User: A tryptophan on one of the target's strands stands out at this site. What surrounds it, and how does this nanobody meet it?

The target, an HTH domain protein: MGSPGRKPTVADEDILAVFRQASDPVLTTQEVSNELEIGHRGTFDRLKKLVEMDDLSMKKVGDTGAVWWYPAALRNKYQS

The starting nanobody: EVQLVESGGGLVQAGGSLRLSCVASGITLDLHPMAWYRQPPGNERDWVATIVDDMLFIADSVKGRFTVSRDNAKNTLYLQMNSLEPEDTATYYCWDYDGQIWGQGTLVTVSS

Expert: Numbering each chain sequentially, that is target Trp69. Strands also supply Lys59, Val61 and Val67, a loop supplies Asp24, Pro25 and Val26, and a helix carries Leu74, Arg75 and Tyr78. The binder's CDR2 covers Trp69, while its framework and CDR3 meet Asp24. All structures here are computed, and every outcome comes from assessing those modelled interfaces, with nothing measured.

User: What does the first trial, Thr50Trp, do? The binder's CDR2 threonine hydrogen-bonds to target Asp24 and rests against Val26.

Expert: It is predicted to destabilize the complex, and no reliable binding arrangement emerges. An indole is probably too large to fit so close to the target's loop.

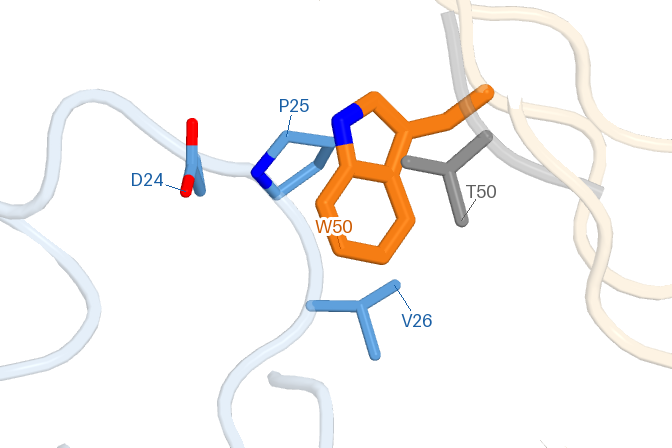
Thr50Trp near target Asp24, Pro25 and Val26, with the old side chain gray, the new one orange and the target's residues blue. Only one of the repeated predictions is pictured each time, with dashes for its possible hydrogen bonds; the description keeps to bonds found in a majority of the models.

User: And Asp98Tyr, in CDR3, where the aspartate touches target Val61?

Expert: The predicted effect is neutral, so the starting design remains the baseline. Tyrosine keeps Val61 and reaches target Gly62 and Gly65, but brushing these glycines apparently adds little.

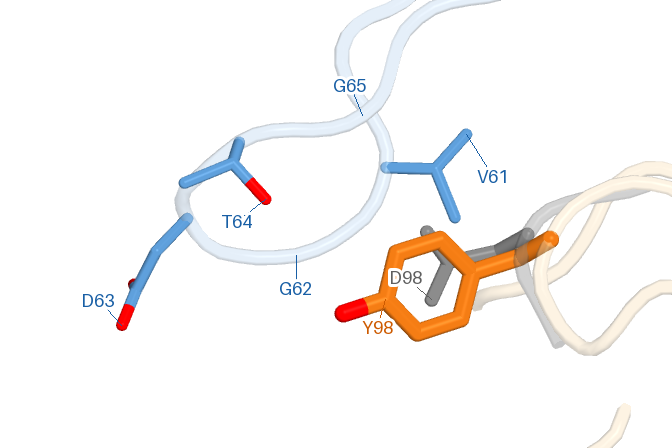
Asp98Tyr beside the target stretch from Val61 to Gly65.

User: Phe57 in CDR2 lies against target Pro25, Val26, Trp69, Leu74 and Tyr78. What comes of Phe57Pro?

Expert: A predicted gain, and it becomes the baseline. Proline keeps Pro25, Leu74 and Tyr78, and the binder shifts. Its Thr50 trades the Asp24 hydrogen bond for contact with Pro25, its Asp53 hydrogen-bonds to Trp69, and its Pro33 leaves Val61 and Val67. The compact ring may let CDR2 settle more snugly into this hydrophobic patch.

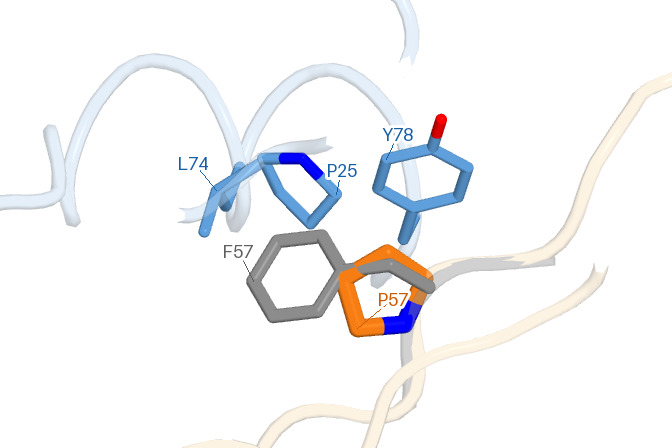
Phe57Pro with target Pro25, Leu74 and Tyr78, the old binder laid onto the new pose.

User: How about Ile58Tyr/Asp98Asn? Ile58 in CDR2 grazes target Tyr78, and Asp98 now forms a salt bridge with target Lys59.

Expert: The pair gives a predicted loss and is dropped. The new tyrosine still only grazes Tyr78, while asparagine touches Lys59 without the salt bridge. Losing the charge is a plausible cause, though either substitution could contribute.

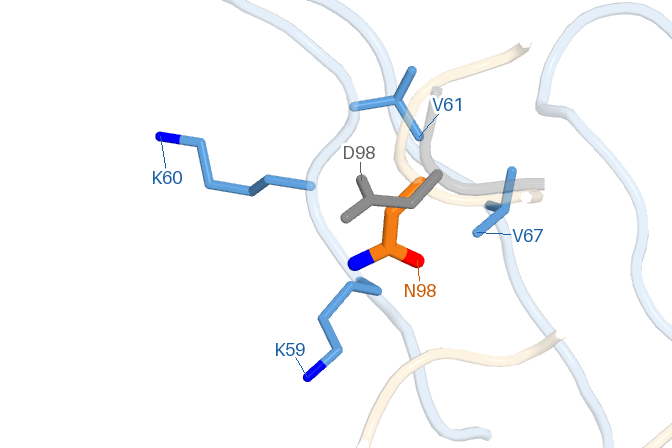
Asp98Asn near target Lys59, Lys60, Val61 and Val67.

User: What about Pro33Val/Leu56Thr? Pro33 in CDR1 hardly reaches target Lys59, and Leu56 in CDR2 has no lasting target contact.

Expert: Together they are predicted to stabilize the complex, and both join the baseline. Val33 meets target Trp69, while Thr56 makes no lasting contact either. The backbones of binder Leu31 and Ile58 gain hydrogen bonds to Lys59 and Tyr78, respectively, although binder Tyr97 leaves Asp24. The loops may be seated better, but neither substitution can take the credit alone.

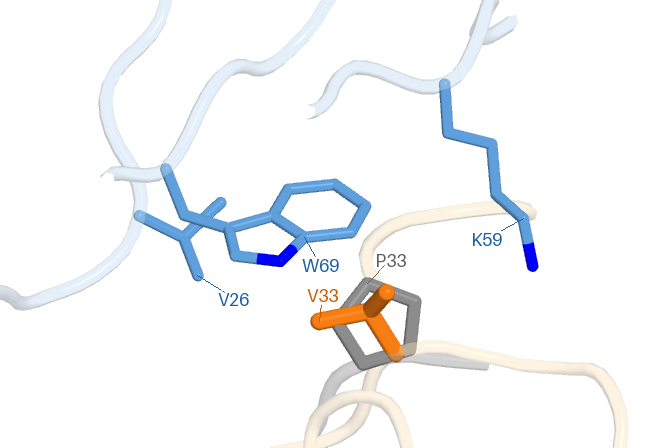
Pro33Val with target Val26, Lys59 and Trp69.

User: His32, also in CDR1, just brushes target Lys59. How does His32Tyr fare?

Expert: The predicted effect is negative, so histidine stays. Tyrosine lies against Lys59, but binder Asp98 loses its salt bridge to that lysine and binder Met55 leaves Pro71. The ring seems to disrupt a more useful pairing than it provides.

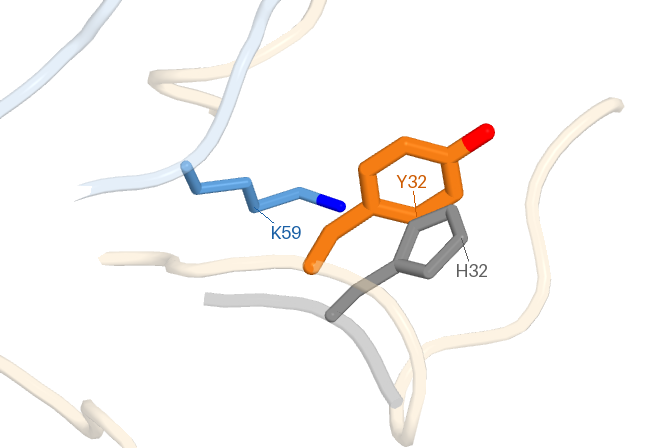
His32Tyr next to target Lys59.

User: What does Ile58Tyr do alone, now that the isoleucine both touches target Tyr78 and hydrogen-bonds to it through the backbone?

Expert: It is predicted to destabilize the complex and is not kept. The tyrosine only skims Tyr78, the backbone bond disappears, and binder Asp53 loses its hydrogen bond to Trp69. A larger side chain may nudge CDR2 out of place, which could also account for part of the loss with Ile58Tyr/Asp98Asn.

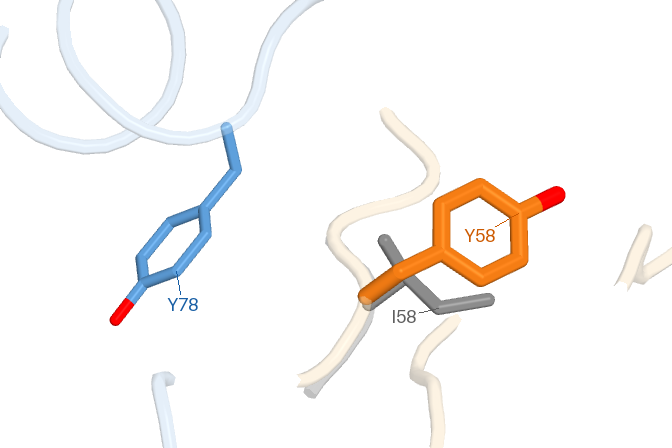
Ile58Tyr beside target Tyr78.

User: Within CDR2, Val52 touches target Trp69, and Met55 sits against Pro71, Leu74 and Arg75. What follows from Val52Tyr/Met55Tyr?

Expert: A large predicted loss, leaving the baseline unchanged. The binder finds no dependable placement. The added rings probably crowd the space between Trp69 and the helix, though this trial cannot apportion the blame.

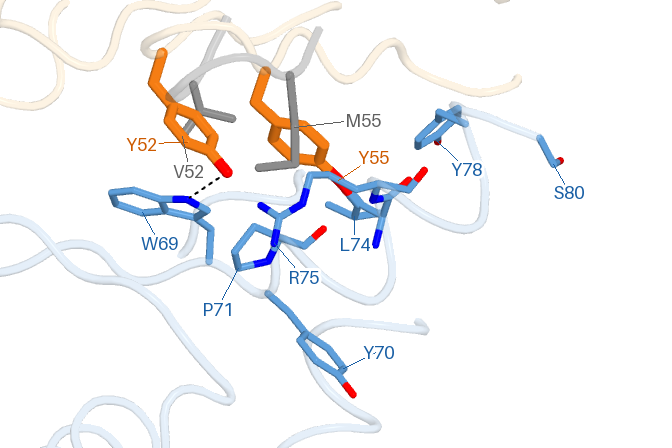
Val52Tyr/Met55Tyr among target residues including Trp69, Pro71, Leu74 and Arg75.

User: And Tyr97Asp/Gln100Tyr in CDR3? Tyr97 contacts target Val26 and Val67, and Gln100 contacts Val61.

Expert: The predicted effect is strongly negative, and both are discarded. Asp97 leaves the valines for Lys59, while binder Asp98 loses that lysine altogether. Tyr100 keeps Val61 and adds Thr28. Placing a charge where the target offers hydrophobic surface may upset CDR3, but the substitutions are not separated here.

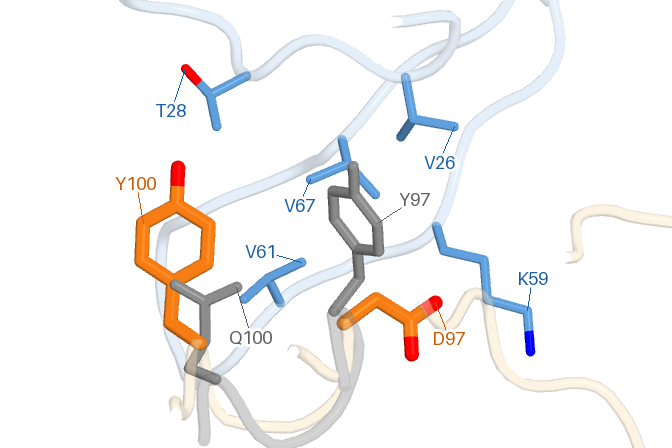
Tyr97Asp/Gln100Tyr with target Val26, Thr28, Lys59, Val61 and Val67.

User: What about Asp53Glu/Tyr97Thr? Asp53 touches and hydrogen-bonds to target Trp69, and Tyr97 still covers Val26 and Val67.

Expert: This brings a predicted gain and becomes the baseline. Glu53 preserves both interactions with Trp69 and adds a salt bridge to target Arg75, plausibly thanks to its extra methylene. Thr97 keeps Val67, so an aromatic ring appears dispensable there. Each substitution's share is unknown.

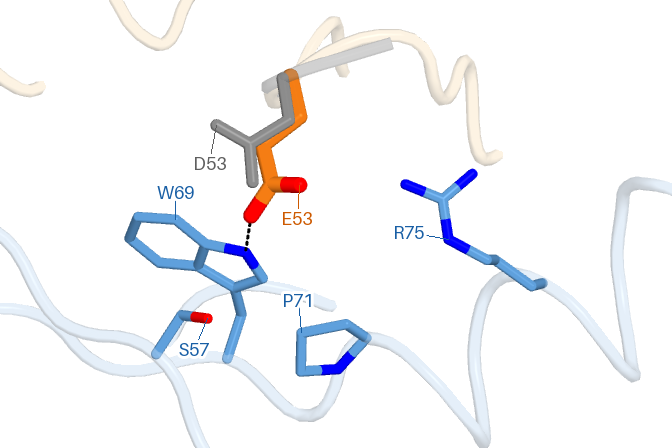
Asp53Glu with target Ser57, Trp69, Pro71 and Arg75.

User: Asp98 still touches target Lys59 and pairs with its charge. What does Asp98Pro do?

Expert: It is predicted to destabilize the complex greatly, so aspartate stays. Proline touches Lys59 but cannot form the salt bridge, and may also distort CDR3. New contacts from binder Glu53 to target Ser57 and binder Met55 to Gln79 do not compensate. The charge seems to matter in this pose, whereas tyrosine is tolerated in the starting one, where Asp98 has no such bridge.

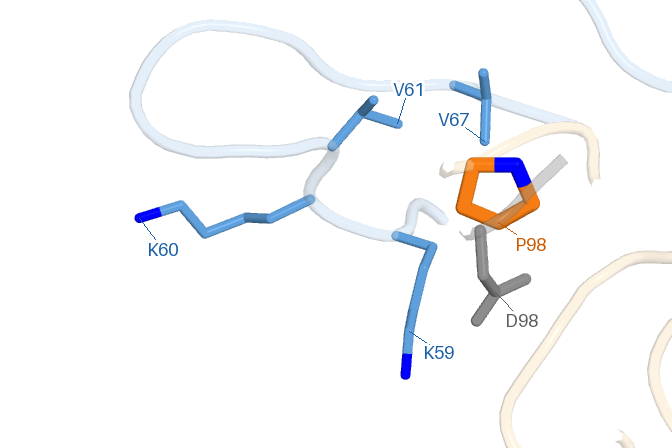
Asp98Pro near target Lys59, Lys60, Val61 and Val67.

User: How does Pro57Leu fare, where the proline nestles against target Pro25, Leu74 and Tyr78?

Expert: The predicted loss is large, and proline is retained. No trustworthy pose is found. Leucine is hydrophobic too, so the patch probably depends on proline's compact shape or its constrained backbone.

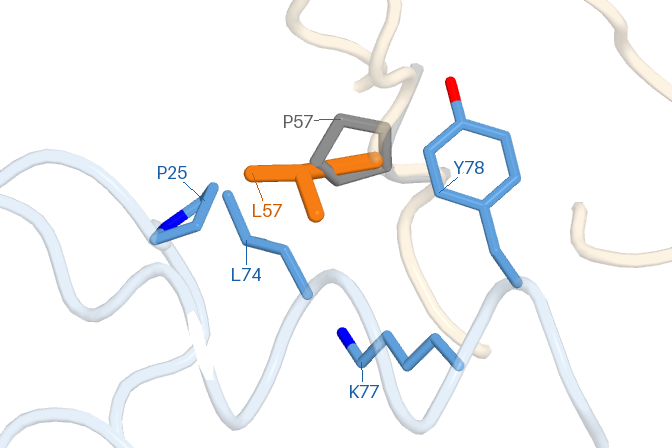
Pro57Leu with target Pro25, Leu74, Lys77 and Tyr78.

User: And Met55Trp, at the methionine lying along target Pro71, Leu74 and Arg75?

Expert: Its predicted effect is strongly negative, so it is set aside. The model cannot place the binder with confidence. Flexible methionine can presumably follow the helix surface where a broad, rigid ring cannot, in keeping with Val52Tyr/Met55Tyr.

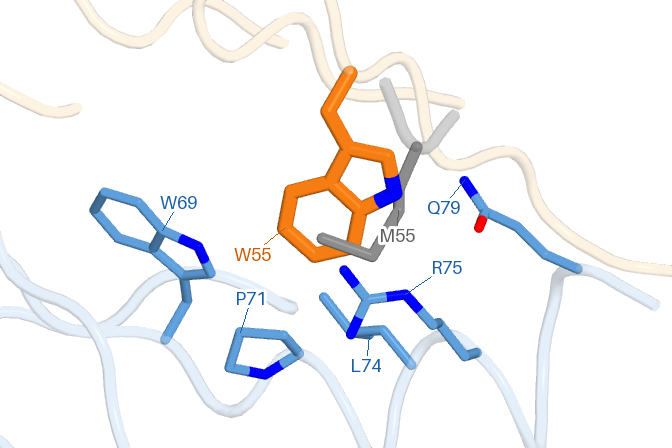
Met55Trp among target Trp69, Pro71, Leu74, Arg75 and Gln79.

User: The backbone of Leu31 in CDR1 hydrogen-bonds to target Lys59, and Asp54 in CDR2 forms a salt bridge with Arg75. What comes of Leu31Ile/Asp54Arg?

Expert: A predicted loss, and the baseline stands. Ile31 keeps the backbone bond, but Arg54 has no stable partner, and binder Glu53 also loses its bridge to Arg75. Binder Thr50 swaps Pro25 for its old Asp24 bond. Repulsion between the arginines is the likelier explanation, although neither substitution is tested alone.

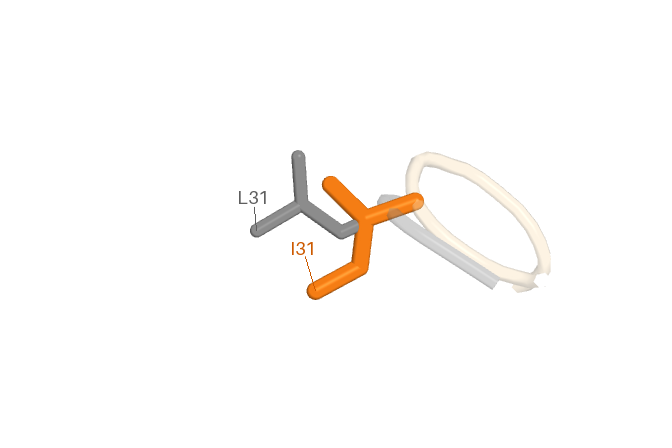
Leu31Ile, with no target residue close enough to be drawn.

User: What about Pro57Leu/Ile58Val? The proline meets target Pro25, Leu74 and Tyr78, and the isoleucine's backbone bonds to Tyr78.

Expert: The pair is predicted to destabilize the complex severely and is dropped. No credible pose appears, just as with Pro57Leu alone, so little can be learned about the valine.

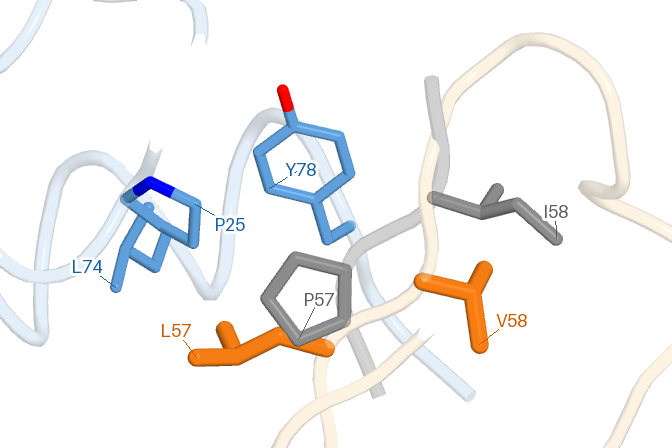
Pro57Leu/Ile58Val near target Pro25, Leu74 and Tyr78.

User: And Pro57Leu/Asp98Pro, replacing that same proline along with the aspartate paired to target Lys59?

Expert: It gives a large predicted loss and is not carried forward. The binder's placement is again uncertain. Each substitution is costly by itself, and neither appears to offset the other.

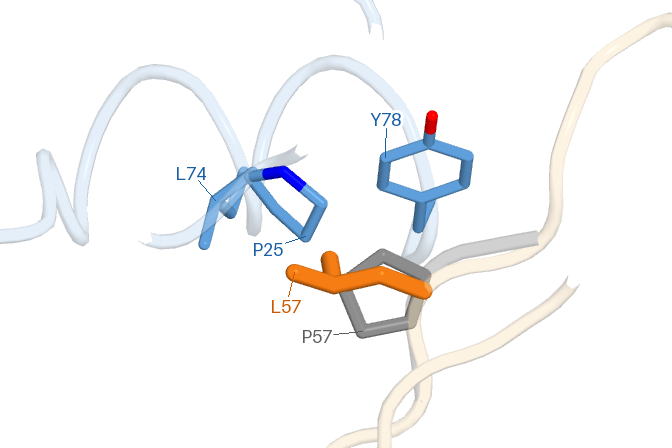
Pro57Leu with target Pro25, Leu74 and Tyr78, the variant laid onto the earlier design's pose.

User: What does Pro57Phe do, putting the starting residue back where proline touches target Pro25, Leu74 and Tyr78?

Expert: The predicted effect is strongly negative, so proline remains. Phenylalanine touches Pro25, Val26 and Leu74, and the binder shifts. Its Val33 reaches Val61 and Val67 and its Thr50 regains Asp24, but the hydrogen bonds from Leu31 to Lys59 and from Glu53 to Trp69 break. This partly reverses the earlier shift, suggesting that the baseline's contacts rely on proline to position CDR2.

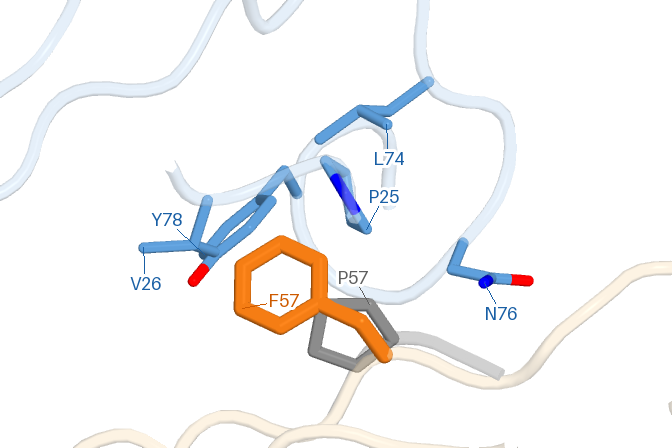
Pro57Phe with target Pro25, Val26, Leu74, Asn76 and Tyr78, the old binder laid onto the new pose.

User: Which design comes out best overall?

Expert: The one carrying Pro33Val/Asp53Glu/Leu56Thr/Phe57Pro/Tyr97Thr, with a confidently modelled interface and a large predicted gain over the start.

Its sequence: EVQLVESGGGLVQAGGSLRLSCVASGITLDLHVMAWYRQPPGNERDWVATIVEDMTPIADSVKGRFTVSRDNAKNTLYLQMNSLEPEDTATYYCWDTDGQIWGQGTLVTVSS

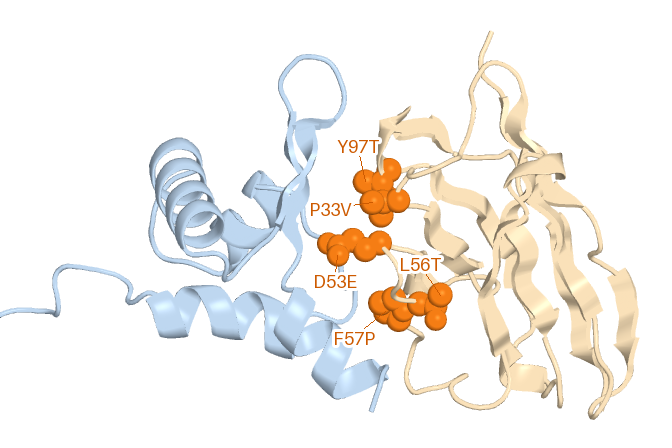
The whole final complex, with the target pale blue, the binder pale orange and the side chains that differ from the start as orange spheres.

User: So what does this target want from a binder?

Expert: The predictions favor a close-fitting CDR2 with compact or flexible hydrophobic side chains: Pro57 against target Pro25, Leu74 and Tyr78, Val52 against Val26 and Trp69, Met55 along the helix, and Thr50 beside Pro25. They also favor acidic partners for the target's positive charges, with binder Glu53 and Asp54 at Arg75, Asp98 at Lys59 and Asp60 at Lys77.

In the modelled complex, Glu53 also hydrogen-bonds to Trp69, and the backbones of binder Leu31 and Ile58 bond to Lys59 and Tyr78. Framework Tyr37 and Trp47 hold the Asp24 loop, while Thr97 and Gln100 cover target Val67 and Val61.

The predictions disfavor bulky aromatics at binder positions 32, 50, 55 and 58, and leucine or phenylalanine in place of Pro57. From paired substitutions, they more tentatively argue against tyrosine at 52, arginine at 54 and aspartate at 97. Above all, they favor keeping the proline's fit and the salt bridges to Lys59 and Arg75 over adding bulk to reach more surface.